# A minibinder against a PilZ domain-containing protein

The target, from a PilZ domain-containing protein of Gammaproteobacteria: MGSALDPFPSTLGGLKTMGGKPNLRQQQRISTRLSVTVTNEEGNSLTCQTANLSRAGMMVECESDRIDALISDHRTIAPKDPVALDVHFSVPVVTVQSVNVAARCHVVHLRRISRKLFHLGLQFSHFEGNGHDYVDQFVSRKLADD

The starting binder, 87 residues long: SIFDRPVNYNVDEIEELVNLLFRIVEALQADPGALPDKEVEKIFDFAKRLGAHVFELLKKDPGNKKLIEFDDELIDIQDALFKHLQQ

A model of the two together, with the target as the first chain:
Amino acid sequence: MGSALDPFPSTLGGLKTMGGKPNLRQQQRISTRLSVTVTNEEGNSLTCQTANLSRAGMMVECESDRIDALISDHRTIAPKDPVALDVHFSVPVVTVQSVNVAARCHVVHLRRISRKLFHLGLQFSHFEGNGHDYVDQFVSRKLADD
Amino acid sequence: SIFDRPVNYNVDEIEELVNLLFRIVEALQADPGALPDKEVEKIFDFAKRLGAHVFELLKKDPGNKKLIEFDDELIDIQDALFKHLQQ
Repeated sequence: MGSALDPFPSTLGGLKTMGGKPNLRQQQRISTRLSVTVTNEEGNSLTCQTANLSRAGMMVECESDRIDALISDHRTIAPKDPVALDVHFSVPVVTVQSVNVAARCHVVHLRRISRKLFHLGLQFSHFEGNGHDYVDQFVSRKLADD
Repeated sequence: SIFDRPVNYNVDEIEELVNLLFRIVEALQADPGALPDKEVEKIFDFAKRLGAHVFELLKKDPGNKKLIEFDDELIDIQDALFKHLQQ
């Protein structure tokens, strides 16, 4: 059945689809508030809170008047030449213990939430040490508890 | 191309576009060479503009469950397209 927005212009005519929405389980996000320190290449840091976290990245809430210190007035959403930021955060492992995770991220999103807040969307590029495993375990545990 | 047009869509049209974008992501994950990167870049730029439009609608109607779902889904779509274009 077609509509005014029938989705397959000629450039897409050769694609095969499964029908319906893809399963993006590896990118499923949990709603969580972790403290995260975000640092740019110049060494400027800002401590923020996550809005959500997945195995592939995080959404970070940052104060609007501090975001310019992290991301200069420059091209920021360019997959071929992405803006990189480093993150440090603690991930709960068991009831009272946490481990520090350090990772390099690329900026995917930057949008104003309010006069005071931005959302900064980050995709993990590299983890130090076993950070990926700890994030994977934490996200998996939270998804299973829900 | 629909991906070159200004974004000014109602909720039903947004749902159709989100479904289209998911199908594109699914197809690219199954066959990364299905579209040239130049076309995927146009689709990524459209997904960003549609996401911004949905977010503006959500600011005006913050309890709207469909708009909340579309916002989350468009973030996922943009992340997937970004990852594809980095390859």

The binder has three helices. Helix 1 lies along the target's N-terminal loop, while helices 2 and 3 cover the strands bearing target His106, Val108, His109 and Arg111, flanked by target Arg29 and Pro79 in loops. Every structure and binding effect described here is a computational prediction, not a measurement. Each design is compared with the best so far, called the working design.

## Across the target's strands and flanking loops

Could E26M with F44L boost predicted binding? Binder Glu26 rests on target Pro22, and binder Phe44 on target Ile77 and Pro79. No, the pair is predicted to reduce binding. Met26 keeps its contact, but Leu44 only grazes target Pro79, so the smaller side chain may fall short of that loop.

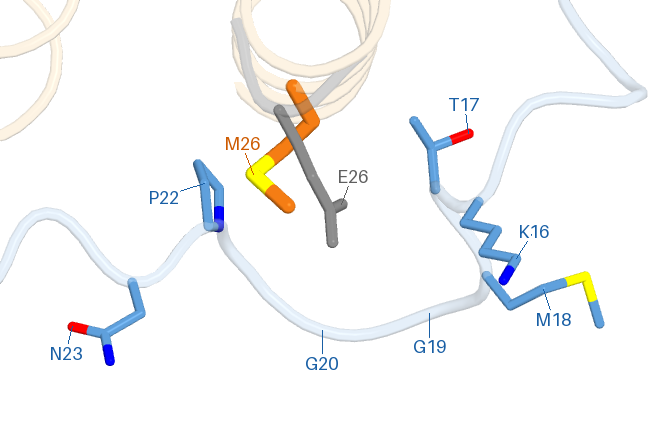
E26M near target Gly20 and Pro22, with the old side chain gray, the new one orange and target residues blue. These views use one predicted model apiece and draw its polar contacts as dashes; only those that persist from model to model count as bonds in the text.

Would F55A with I75L be worth keeping? Binder Phe55 lies against target Arg111 and Ile113, and binder Ile75 against target Arg29, Met59 and His109. No, computed binding declines steeply. Ala55 loses target Ile113, and Leu75 loses target Arg29. Poorer nonpolar packing is plausible, though either replacement could be responsible.

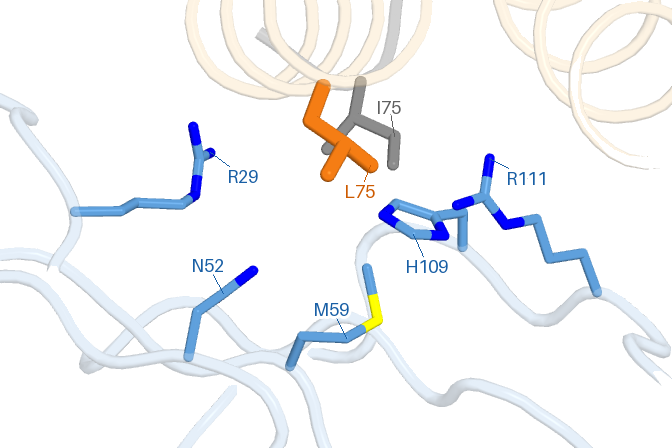
I75L among target Arg29, Met59 and His109.

Do D37Q and I75H cost us any predicted binding? Binder Asp37 forms a salt bridge with target Lys80, while binder Ile75 sits on target Met59 and its neighbours. Yes, the predicted loss is large. Neutral Gln37 gives up the salt bridge. His75 still touches target Met59 and His109, but a polar ring may suit that spot poorly.

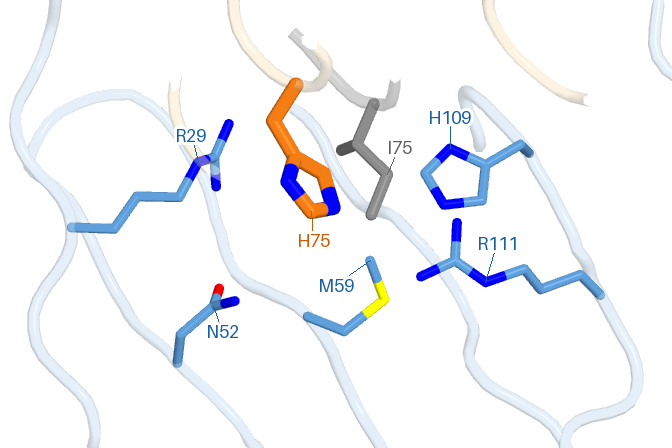
I75H beside target Arg29, Met59 and His109.

Could F55E alone, replacing the ring that covers target Arg111 and Ile113, raise the modelled affinity? No, it is predicted to fall sharply. Glu55 pairs with target Arg111, but binder Asp71 loses its own bridge to that arginine, and the contact with target Ile113 disappears. The design seems to swap one salt bridge for another while sacrificing hydrophobic cover.

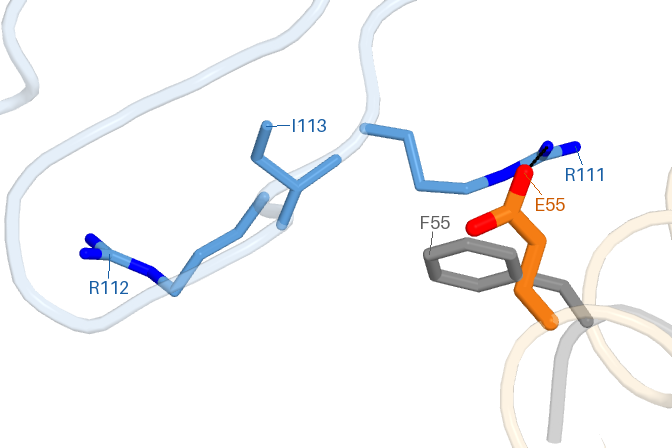
F55E next to target Arg111 and Ile113.

If we adopt I24W and I75Q, are they worth keeping? Binder Ile24 touches target Leu12, and binder Ile75 touches target Arg29, Met59 and His109. No, predicted binding is far weaker. Trp24 reaches more of the target's loop and Gln75 hydrogen-bonds to target Arg29 and Asn52, yet binder Asp72 lets go of that arginine. Position 75 may need isoleucine's shape, although each replacement there has come with a companion.

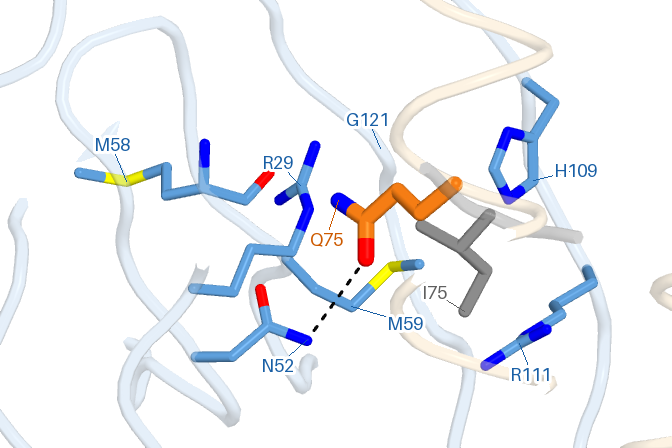
I75Q near target Arg29, Asn52 and Met59.

## Along the target's N-terminal loop

Is there a price for E26S with K83G? Binder Glu26 leans on target Pro22, and binder Lys83 only brushes target Gln123. No, the pair gains predicted binding, and both enter the working design. Ser26 keeps target Pro22 and hydrogen-bonds to the backbone of target Gly20, while Gly83 stays marginal. Binder Val25 and Gln29 also reach the loop, perhaps because a small serine lets it approach, though the glycine may contribute.

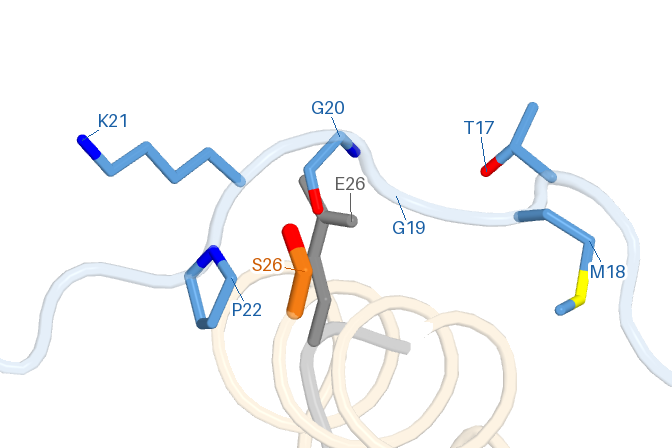
E26S beside target Gly19, Gly20 and Pro22.

Could A34Y with F55E strengthen computed binding? Binder Ala34 skims target Leu15, and binder Phe55 covers target Arg111 and Ile113. No, binding is expected to drop greatly. The binder cannot be placed reliably, leaving no contacts to interpret, but the result agrees with F55E alone.

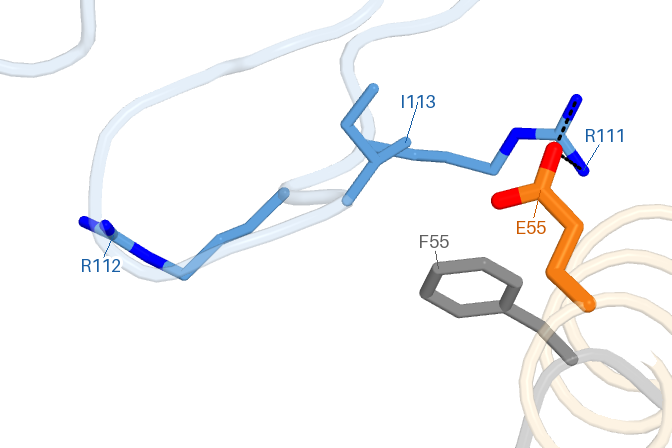
F55E with target Arg111, Arg112 and Ile113.

Would R23N with L85Q earn a place? Binder Arg23 touches target Met18, while binder Leu85 contacts target Pro79 and Lys80. No, modelled binding declines. Asn23 keeps its contact, but Gln85 loses target Lys80 and the binder shifts. Losing a nonpolar side chain at that loop may matter, though the shift blurs the cause.

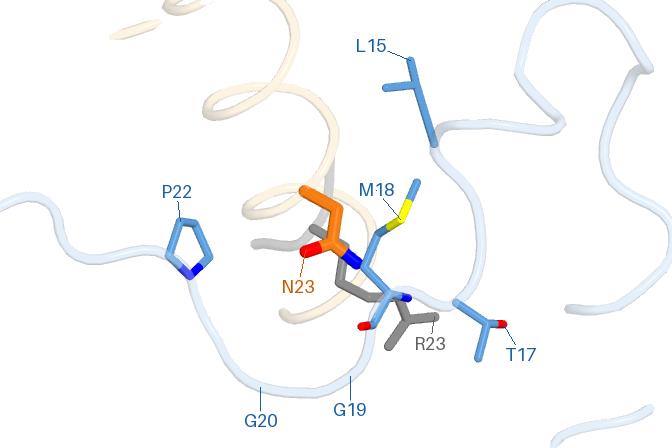
R23N near target Thr17 and Met18.

Do we lose anything with L20I and A80H? Binder Leu20 meets target Pro7 and Leu12, and binder Ala80 hardly reaches target Leu24. No, predicted binding holds, and the working design stays as it is. Ile20 keeps target Leu12 and trades target Pro7 for Asp6, while His80 remains peripheral. A similar hydrophobic side chain apparently serves at position 20.

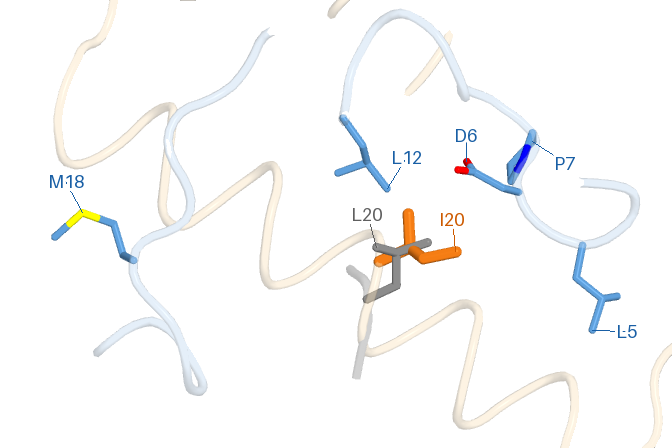
L20I among target Asp6, Pro7 and Leu12.

## The end of helix 3

Could G83E with Q86R boost predicted affinity? Binder Gly83 grazes target Gln123, and binder Gln86 hydrogen-bonds to target His106 and the backbone of target Pro79. No, it is expected to stay level, and neither is kept. Glu83 adds little contact, and Arg86 still bonds to target His106, which may explain the tolerance.

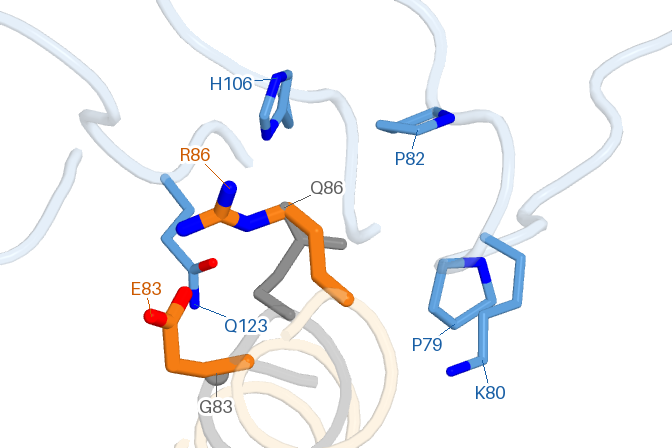
Q86R and G83E near target Pro79, His106 and Gln123.

Would F82M with Q86N be worth adopting? Binder Phe82 nestles among target Ile77, Pro79, His106, Val107 and Val108, beside binder Gln86 and its two hydrogen bonds. No, computed binding declines severely. Met82 reaches target Pro82 but loses target Ile77, His106 and Val107, and the shorter Asn86 makes neither bond. Both losses could matter.

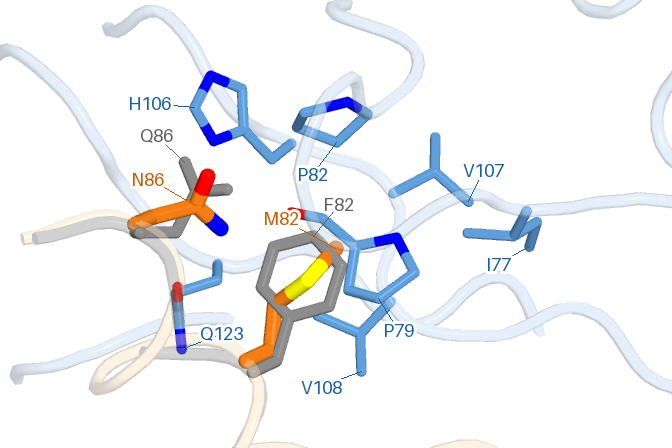
F82M and Q86N among target Pro79, Pro82, His106 and Val108.

Does F82H alone, putting a different ring in that same pocket, cost us anything? Yes, much of the predicted binding is lost. His82 retains only target Pro79 and Val108. The pocket seems to need the size and hydrophobicity of phenylalanine together.

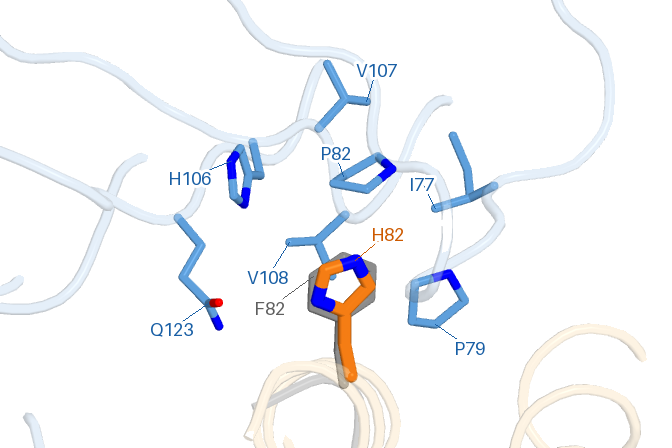
F82H near target Ile77, Pro79 and Val108.

## The faces of helices 2 and 3

Could G51N improve modelled binding, given that binder Gly51 has no lasting target contact? Yes, predicted binding rises, and Asn51 joins the working design. It only brushes target Arg111, while binder Lys48 gains contacts with target Ile77 and the backbone of target Val108. Replacing a flexible glycine may steady helix 2, since the direct contact explains little.

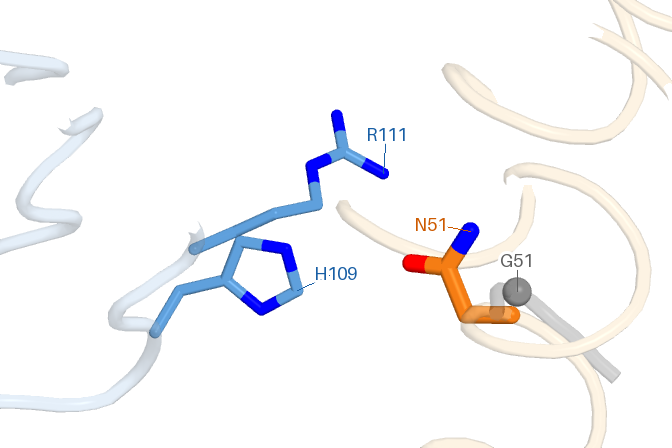
G51N beside target His109 and Arg111.

Are V54T and D79F worth keeping? Binder Val54 makes no consistent target contact, while binder Asp79 has a salt bridge to target Arg29 and a backbone hydrogen bond with target Gln123. Yes, computed binding improves, and both are carried forward. Phe79 gives up the bridge, keeps the hydrogen bond and spreads over target Val108, Gly121, Leu122 and Gln123. Thr54 still has no stable partner on the target, so the new packing is the likelier cause, though it is not tested alone.

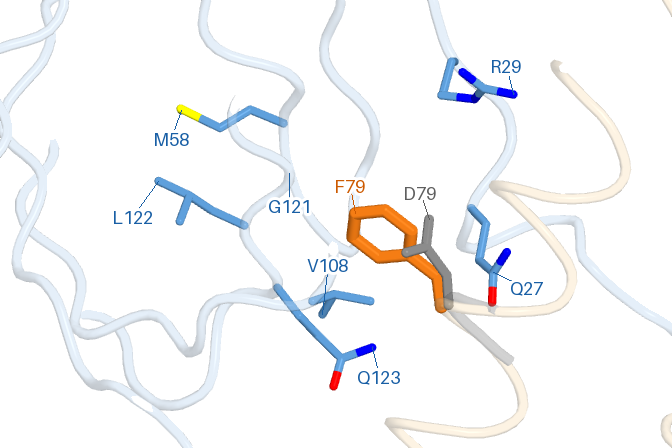
D79F among target Val108, Gly121, Leu122 and Gln123.

Does D72W cost predicted binding? Binder Asp72 holds target Arg29 through a salt bridge and a backbone hydrogen bond. No, modelled binding holds, though the replacement is not kept. Trp72 lies against target Arg29, Met59 and His119, and this packing may offset the lost polar bonds.

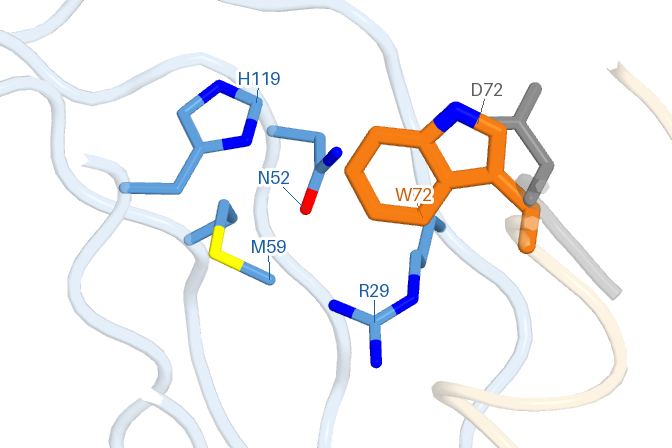
D72W near target Arg29, Met59 and His119.

Could S1L with Q78Y boost computed affinity? Binder Ser1 skims target Thr11, and binder Gln78 hydrogen-bonds to target His109. No, a large reduction is predicted. Leu1 finds no lasting contact. Tyr78 keeps the bond and adds target Val108, but binder Phe44 and Lys48 both lose target Ile77, suggesting that the bulky ring displaces its neighbours.

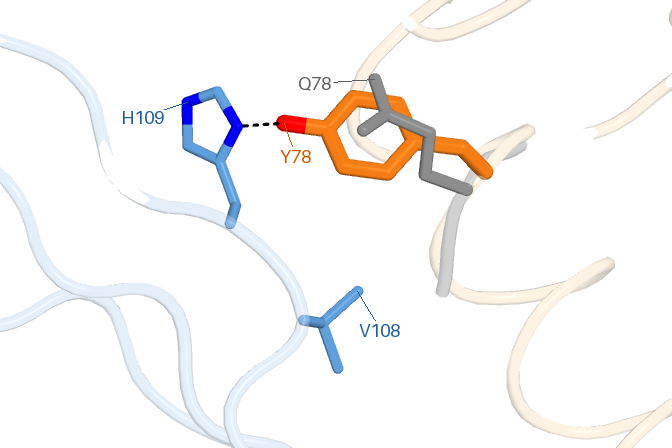
Q78Y beside target Val108 and His109.

Would F79D with Q86R deserve a place? Binder Phe79 covers the patch around target Val108 and Leu122, and binder Gln86 bonds to the backbone of target Pro79. No, predicted binding declines. Asp79 regains target Arg29 but uncovers the patch, while Arg86 bonds to target His106 and Gln123. Since Q86R is tolerated in an earlier pair, the missing ring is the likelier cause.

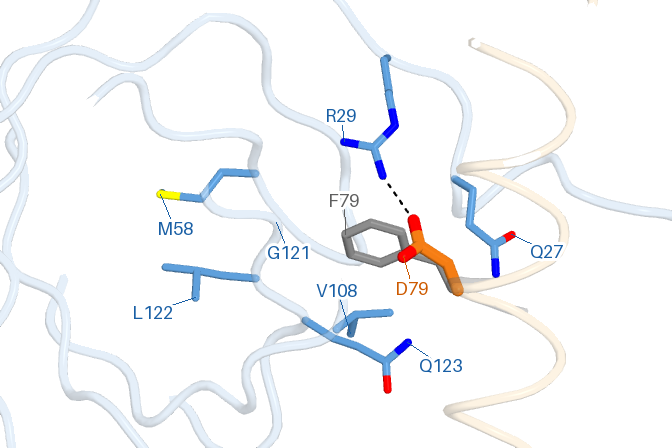
F79D near target Arg29, Val108 and Gln123.

Does E39D cost anything, where binder Glu39 only grazes target Thr11? No, computed binding holds, and the working design is unchanged. The shorter Asp39 has no persistent contact, so this position probably contributes little.

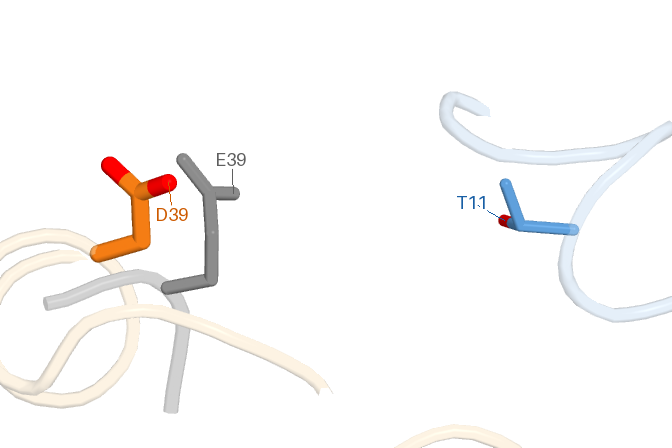
E39D near target Thr11.

## The whole interface

The best design carries E26S, G51N, V54T, D79F and K83G. It is predicted to bind far better than the start, with a confidently modelled interface.

Its sequence: SIFDRPVNYNVDEIEELVNLLFRIVSALQADPGALPDKEVEKIFDFAKRLNAHTFELLKKDPGNKKLIEFDDELIDIQFALFGHLQQ

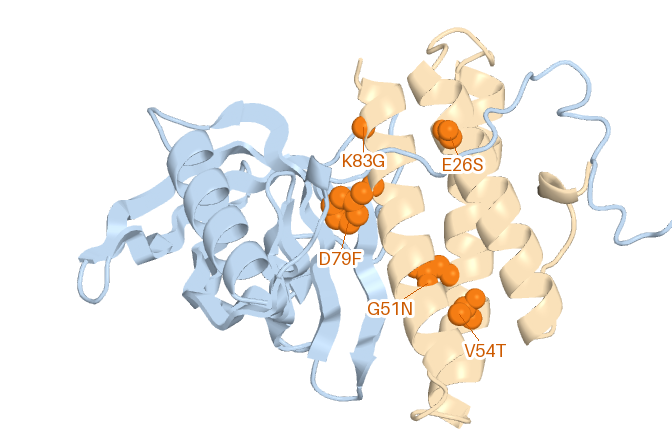
The final complex, with the target pale blue, the binder pale orange and side chains that differ from the start as orange spheres.

What does this target want from a binder? The predictions favor hydrophobic cover over its strands and the adjoining loop. The clearest cases are binder Phe55 on target Arg111 and Ile113, and binder Phe82 between target Pro79 and Val108. Paired replacements also support phenylalanine at binder positions 44 and 79, isoleucine at 75 and perhaps leucine at 85.

Around that core, the favored design pairs binder Asp71 with target Arg111, binder Asp76 with target Arg29, and binder Gln78 with target His109. It has a small serine at binder position 26 and asparagine in place of glycine at 51, while positions 20, 39, 72, 80 and 83 appear to allow some variation.

The predictions argue against smaller or more polar side chains at the hydrophobic positions, even when they offer a new salt bridge or hydrogen bond, and probably against a bulky ring at binder position 78.